Client: The target is the SMODS and SLOG-associating 2TM effector domain-containing protein from Bradyrhizobium: MNQQRIFWDELVTSRRDARYVDLYLARTELIDRCLKGFIAIAASSSIAGWAIIKEYSFVWAAVVAGSQVLQVVKEYLPYKTRLRALTVLSQDLNAISLSAENHWYKVCTGTLYDDDIHDLRFDLKQRKLAALQKAFPSAGLPQNKKLEERAERETLDYFAIYTREET

The starting minibinder is: RRRRRRRRRERRRRIRRRRRKILEVLMKASFKSLKTIIDALIENLKNGGDPKKVIPEAYPAIKFVAIMIIFFIEMILEEEEFLEL

This is the structural model for those sequences.
Amino acid sequence: MNQQRIFWDELVTSRRDARYVDLYLARTELIDRCLKGFIAIAASSSIAGWAIIKEYSFVWAAVVAGSQVLQVVKEYLPYKTRLRALTVLSQDLNAISLSAENHWYKVCTGTLYDDDIHDLRFDLKQRKLAALQKAFPSAGLPQNKKLEERAERETLDYFAIYTREET
Amino acid sequence: RRRRRRRRRERRRRIRRRRRKILEVLMKASFKSLKTIIDALIENLKNGGDPKKVIPEAYPAIKFVAIMIIFFIEMILEEEEFLEL
Repeated sequence: MNQQRIFWDELVTSRRDARYVDLYLARTELIDRCLKGFIAIAASSSIAGWAIIKEYSFVWAAVVAGSQVLQVVKEYLPYKTRLRALTVLSQDLNAISLSAENHWYKVCTGTLYDDDIHDLRFDLKQRKLAALQKAFPSAGLPQNKKLEERAERETLDYFAIYTREET
Repeated sequence: RRRRRRRRRERRRRIRRRRRKILEVLMKASFKSLKTIIDALIENLKNGGDPKKVIPEAYPAIKFVAIMIIFFIEMILEEEEFLEL
């Protein structure tokens, strides 16, 4: 069992997890901004006038149709609390990922005993668990396949320098 | 232990019932939103609109609503994961 390999796997996983949360946070922020913008447009008193003007009747119809959908979603998705939790989690996971990357220098140079490498890996796992419990004490982080695949791809690209040097 | 496991099962059942109810309301809103666009299309055709011009002009509105509905269905399914545990 190679402790350096196990630590490397944890390092890659920690960055992937940090990247996933960053992407999920960015998507949640975009959705929040789009919902607020659309609600402001739908609340405009001039939008109803577009129904009479043939050139804009389908624009009016689309806005009314969208507002009918948003009335349901607005009551279901309280993004303000979720955005705060995701922001804190993103900061914590990025700090953990950076810490793991800093420790990798000592691990890969072979100056640490296997017990020391295990202790570092366990400390990173504990910090990650604490960050997740702080942000989402009763629920886990949701799984979005598209964002997971993107986070995995970006993480592999980030560490590609190490792989190319081996070639 | 047994009381804690029973409470977890009850919470999961409440979450699934809530999800199903929200999806039902979203589906009703989706039919209403599609009807709004179809009514606008029929009105343009009644007023002498050229079908070759009017029908393609309705397509972006229908696509917008369809994309919005699919997107929010995916979000509602993700919300179940937030509420589990």

Consultant: All structures and binding outcomes here are computed predictions, not laboratory measurements.

Client: What happens with isoleucine in place of binder Lys32 and histidine in place of Phe72? The lysine rests on target Gln68, the phenylalanine on Leu35, Leu70 and Val73.

Consultant: The variant is predicted to bind more weakly than the start. It has no reliable pose. Polar histidine may suit that greasy patch poorly, but either swap could be responsible.

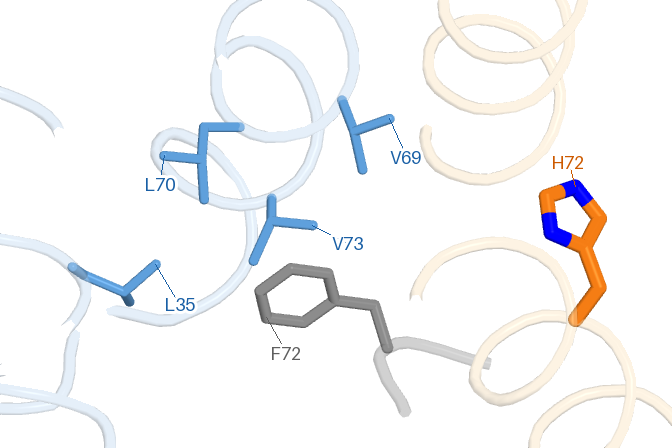
Histidine (orange) in place of binder Phe72 (gray), with target Leu35, Val69, Leu70 and Val73 in blue. Throughout, dashed lines are the polar contacts of just the one model drawn; only those that persist from model to model count as bonds in the text.

Client: And tyrosine in place of Met75, with lysine in place of Leu85? The methionine touches target Ile31, Leu77 and Tyr79, and the leucine, at the binder's tip, touches Ala139.

Consultant: Predicted affinity decreases. The binder's placement is uncertain, so I can only suggest that a rigid ring fits less easily than flexible methionine, or that lysine spoils a nonpolar contact.

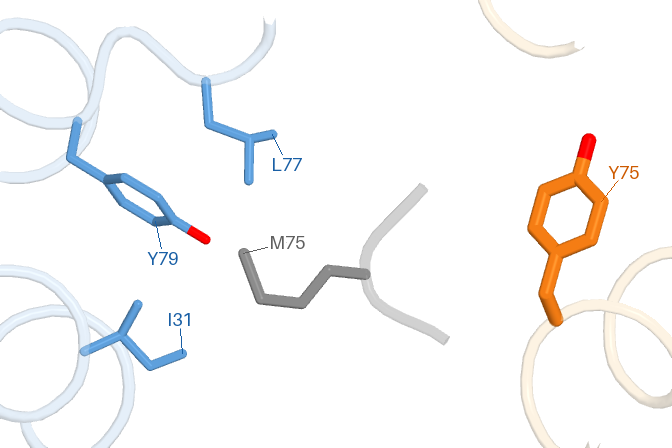
Tyrosine in place of binder Met75, with target Ile31, Leu77 and Tyr79.

Client: What about histidine in place of Lys32 and proline in place of Ala40? Those first-helix residues meet target Gln68 and Phe58, respectively.

Consultant: That ranks far worse than the start, and no dependable pose emerges. Proline lacks the backbone hydrogen a helix needs, making it a plausible culprit, though the histidine may contribute.

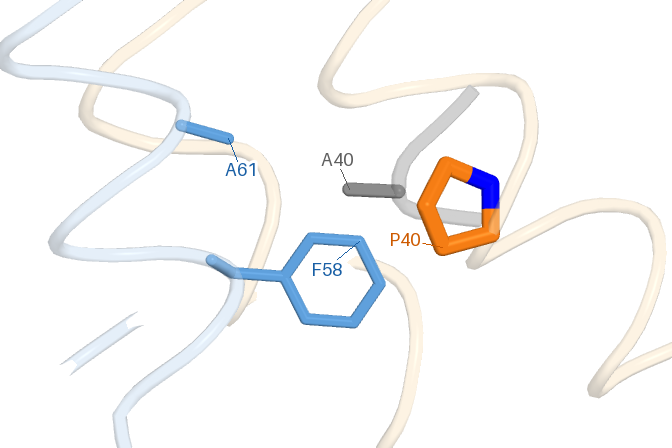
Proline in place of binder Ala40, with target Phe58 and Ala61.

Client: Take tyrosine in place of Leu41 and glutamate in place of Phe82. The leucine lies against target Phe58, and the phenylalanine against target Arg82, Phe136 and Pro142.

Consultant: The modelled interaction gets weaker, with no trustworthy contacts to inspect. Glutamate probably cannot replace a ring's packing, even beside an arginine, and tyrosine might crowd the other site.

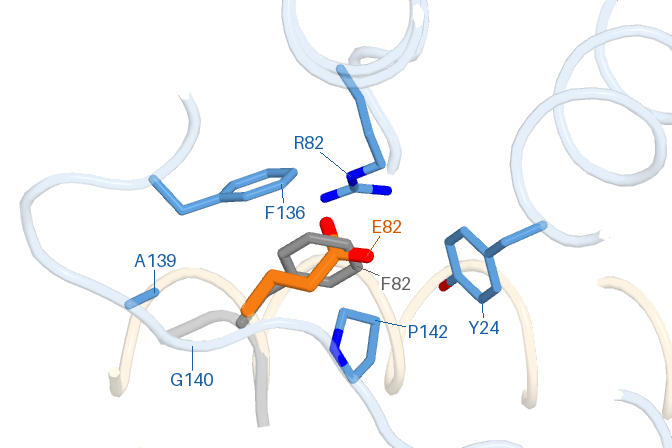
Glutamate in place of binder Phe82, with target Tyr24, Arg82, Phe136 and Pro142.

Client: How about alanine in place of Glu80 and serine in place of Glu81? The first has no lasting target contact, and the second only grazes target Ala139, Gly140 and Pro142.

Consultant: This variant is predicted to bind more tightly and becomes the running best. Binder Ser81 hydrogen-bonds to the backbone of target Gly140. A short polar side chain may fit that loop more comfortably, although the alanine's share is unknown.

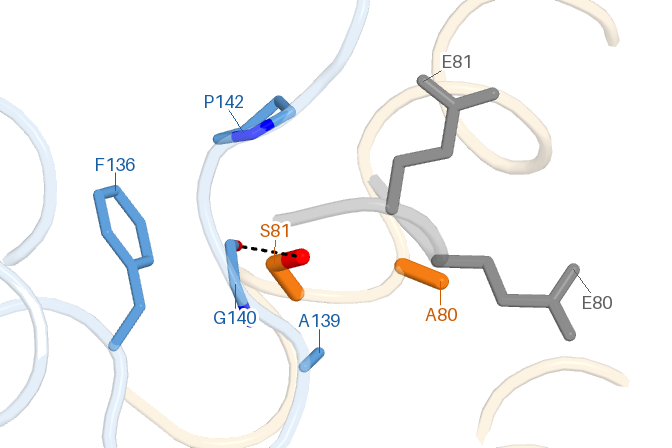
Serine and alanine in place of binder Glu81 and Glu80, with target Phe136, Ala139, Gly140 and Pro142.

Client: On that background, what does aspartate in place of Glu79 do? The glutamate hydrogen-bonds to target Tyr24 and forms salt bridges with Arg27 and Arg82.

Consultant: It ranks worse. The binder sits differently, and Asp79 merely brushes target residues Gln143 through Lys146. Aspartate keeps the charge but is one carbon shorter, which may leave that network out of reach in this design.

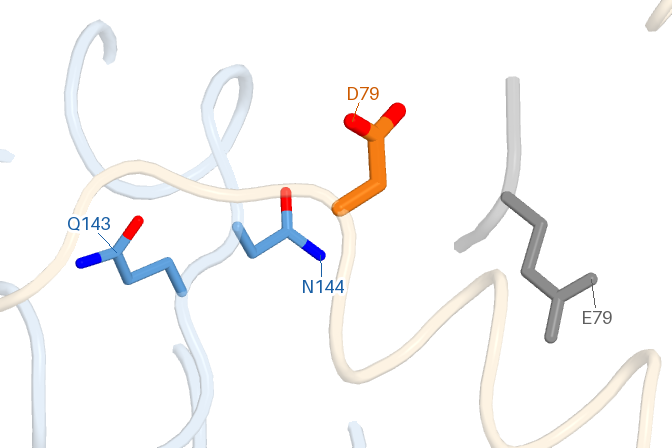
Aspartate in place of binder Glu79, with target Gln143 and Asn144.

Client: Consider alanine in place of Ile37 and lysine in place of Glu78. The isoleucine covers target Ala61 and Ala65. The glutamate pairs with target Arg27, touches Gln143 and hydrogen-bonds to Asn144.

Consultant: By the model, this is much less likely to bind. No convincing pose appears. Reversing the charge could repel the arginine, while alanine would give up nonpolar packing.

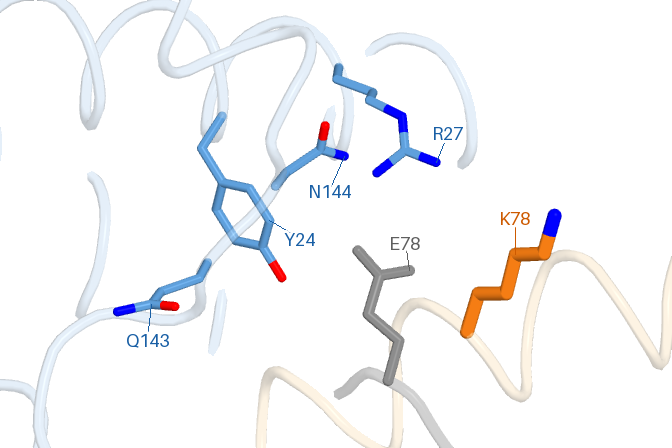
Lysine in place of binder Glu78, with target Tyr24, Arg27, Gln143 and Asn144.

Client: What of aspartate in place of Val25, leucine in place of Ile37 and arginine in place of Glu79? On the target, the valine touches Val72 and Tyr76, the isoleucine Ala61 and Ala65, and the glutamate Tyr24, Arg27 and Arg82.

Consultant: Predicted affinity decreases sharply, and the binder cannot be placed with confidence. A charge against nonpolar residues and an arginine facing two others both look costly, but the three swaps cannot be separated.

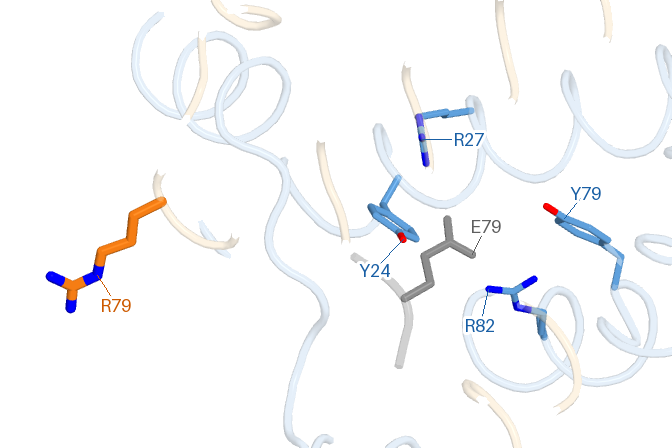
Arginine in place of binder Glu79, with target Tyr24, Arg27, Tyr79 and Arg82.

Client: And glutamine in place of Met75, which in the running best leans on target Tyr79?

Consultant: The variant is predicted to bind more weakly. The pose changes, and Gln75 finds no steady partner. Since the two side chains are similar in length, the position probably needs nonpolar character.

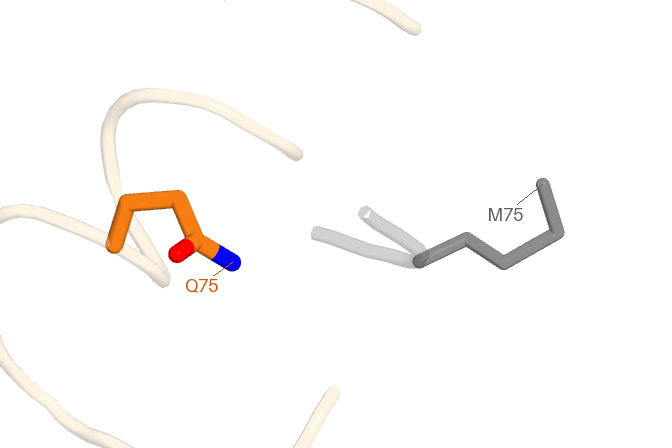
Glutamine in place of binder Met75.

Client: Suppose we have glycine in place of Val25, valine in place of Ala40 and arginine in place of Leu83. The old valine contacts target Val72 and Tyr76, the alanine Phe58, and the leucine just skims Leu77.

Consultant: The modelled interaction gets stronger, so all three swaps carry forward. Binder Val40 spreads across target Ser57, Phe58, Trp60 and Ala61, while the glycine hardly reaches the target. Binder Arg83 forms salt bridges with target Asp17 and Glu148, rests on Tyr20 and shares a backbone hydrogen bond with Leu141, though it sits near positively charged Arg16. The added packing and charge pairing may outweigh the losses, which include binder Phe82 leaving target Tyr24, Arg82 and Phe136.

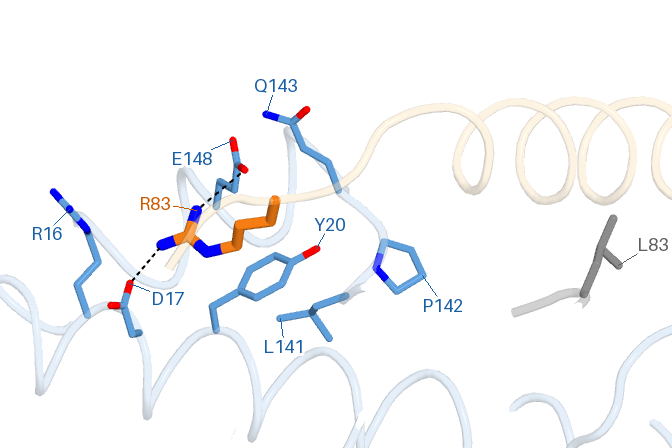
Arginine in place of binder Leu83, with target Arg16, Asp17, Tyr20, Leu141 and Glu148.

Client: What comes of valine in place of Phe72 together with aspartate in place of Glu79? The phenylalanine now touches target Leu70 and Val73, and the glutamate pairs only with target Arg82.

Consultant: Predicted affinity increases, making this the running best. The new valine nestles among target Val69, Leu70, Val72 and Val73, and the aspartate keeps the salt bridge while touching Leu77. Aspartate alone ranks worse in the earlier design, so perhaps the smaller valine lets the helix settle within its reach, or the intervening swaps change what fits.

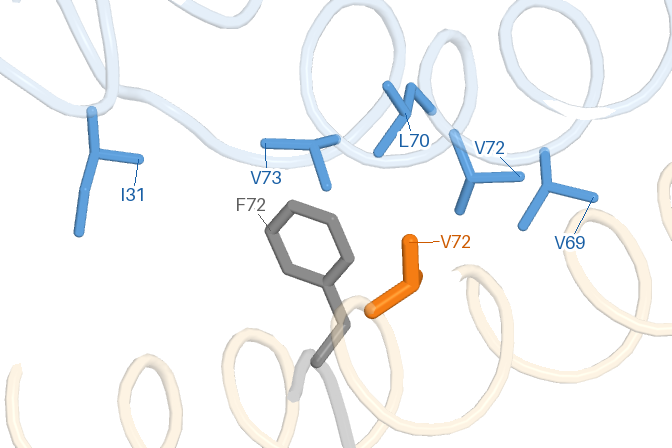
Valine in place of binder Phe72, with target Val69, Leu70, Val72 and Val73.

Client: How about leucine in place of binder Ala61 and tryptophan in place of Phe82? The alanine meets target Ala62, and the phenylalanine now lies among target Tyr24, Arg82, Phe136, Leu141 and Pro142.

Consultant: That ranks worse. Of those partners, tryptophan keeps only Leu141, suggesting it is too bulky for the site. The leucine reaches target Phe58, but binder Val54 and Ala58 lose that ring, so crowding may matter there too.

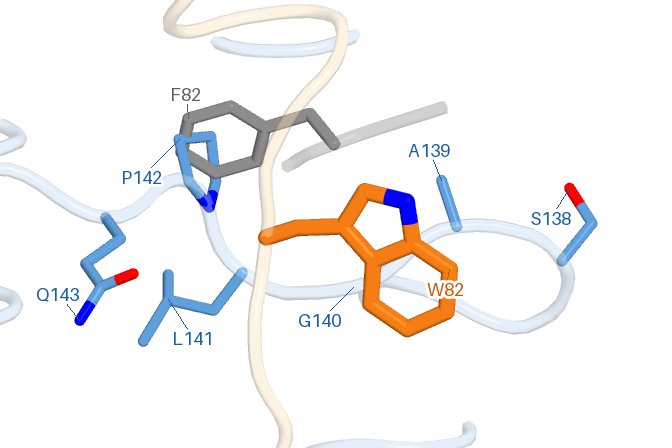
Tryptophan in place of binder Phe82, with target residues Ser138 through Gln143.

Client: And leucine in place of Met75, currently against target Ile31, Val73 and Tyr79?

Consultant: This one is more likely to bind, by the model, and becomes the running best. Leucine retains target Ile31 and Val73 without adding a partner, so contacts alone don't explain the gain. It may help by favoring a helix while being less polar than glutamine and smaller than tyrosine.

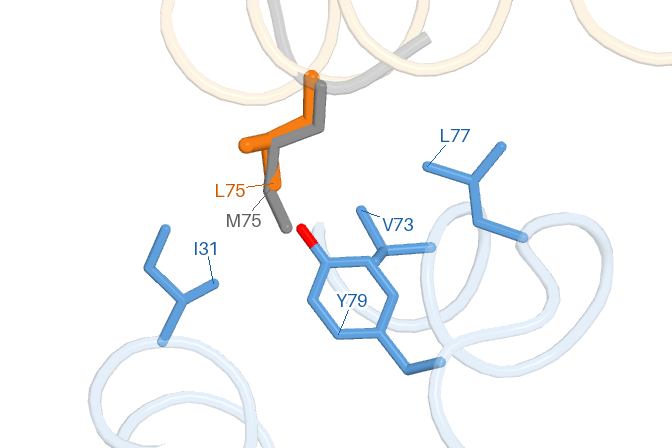
Leucine in place of binder Met75, with target Ile31, Val73, Leu77 and Tyr79.

Client: What about lysine in place of Met27, which makes no consistent contact with the target?

Consultant: The modelled interaction gets much weaker, leaving no reliable pose. No lost target contact accounts for that. The methionine might support the binder's own fold, where a charge would be disruptive.

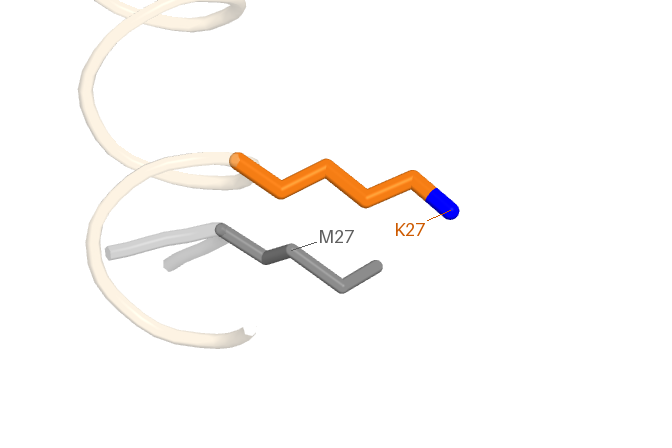
Lysine in place of binder Met27.

Client: And isoleucine in place of Ser30, with valine in place of Ile62? Neither old residue steadily touches the target.

Consultant: The variant ranks far worse. The new residues also lack steady contacts. Elsewhere, binder Ile37 and Val65 lose target Ala65, and binder Val72 loses target Leu70, although binder Ser33 gains a hydrogen bond to the backbone of Ala65. Altered packing between the binder's helices could be the cause.

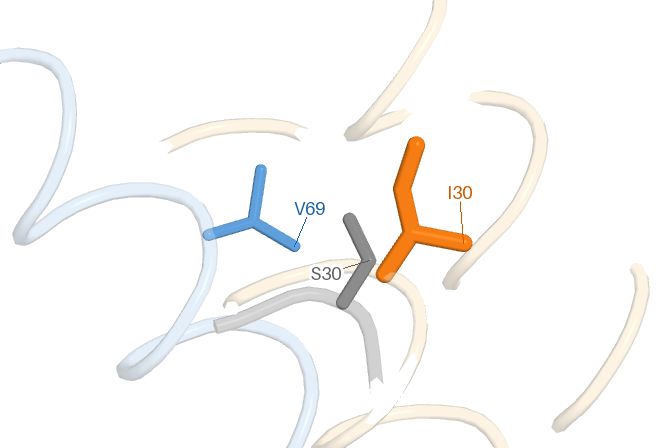
Isoleucine in place of binder Ser30, with target Val69.

Client: Which design is best overall?

Consultant: The one carrying Gly25, Val40, Val72, Leu75, Asp79, Ala80, Ser81 and Arg83. It ranks far better than the start, with a confidently predicted interface: RRRRRRRRRERRRRIRRRRRKILEGLMKASFKSLKTIIDVLIENLKNGGDPKKVIPEAYPAIKFVAIMIIFVIELILEDASFREL

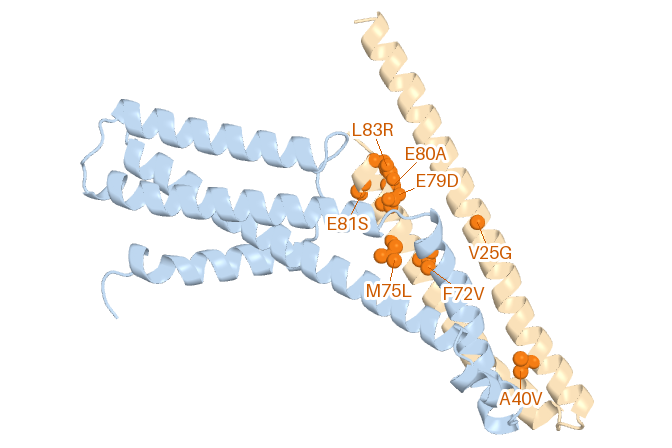
The final complex, with the target pale blue, the binder pale orange and side chains that differ from the start as orange spheres.

Client: So what does this target want from a binder?

Consultant: The predictions favor a largely nonpolar face on two helices. Binder Val40, Leu41, Val54 and Ala58 gather around target Phe58, and binder Ile37 covers target Ala61 and Ala65. Binder Met68, Val72 and Leu75 follow the target's Val69, Leu70 and Val73, where moderately sized aliphatic side chains appear to fit. Alongside, binder Thr36 and Asn44 hydrogen-bond to target Gln68 and Ser57.

Near the binder's tip, they favor acids at 78 and 79 facing target Arg27 and Arg82, a small residue at 81, and phenylalanine at 82 against target Tyr24, Phe136 and Pro142. Binder Arg83's salt bridges and Ser81's hydrogen bond are absent from the final interface, so neither looks essential.

They disfavor glutamine at binder position 75 and lysine at 27. With less certainty, because the swaps come in groups, they also argue against positive charges at 78 and 79, glutamate or tryptophan at 82, proline within a helix, and disturbing 30 and 62, even though those positions lie outside the interface.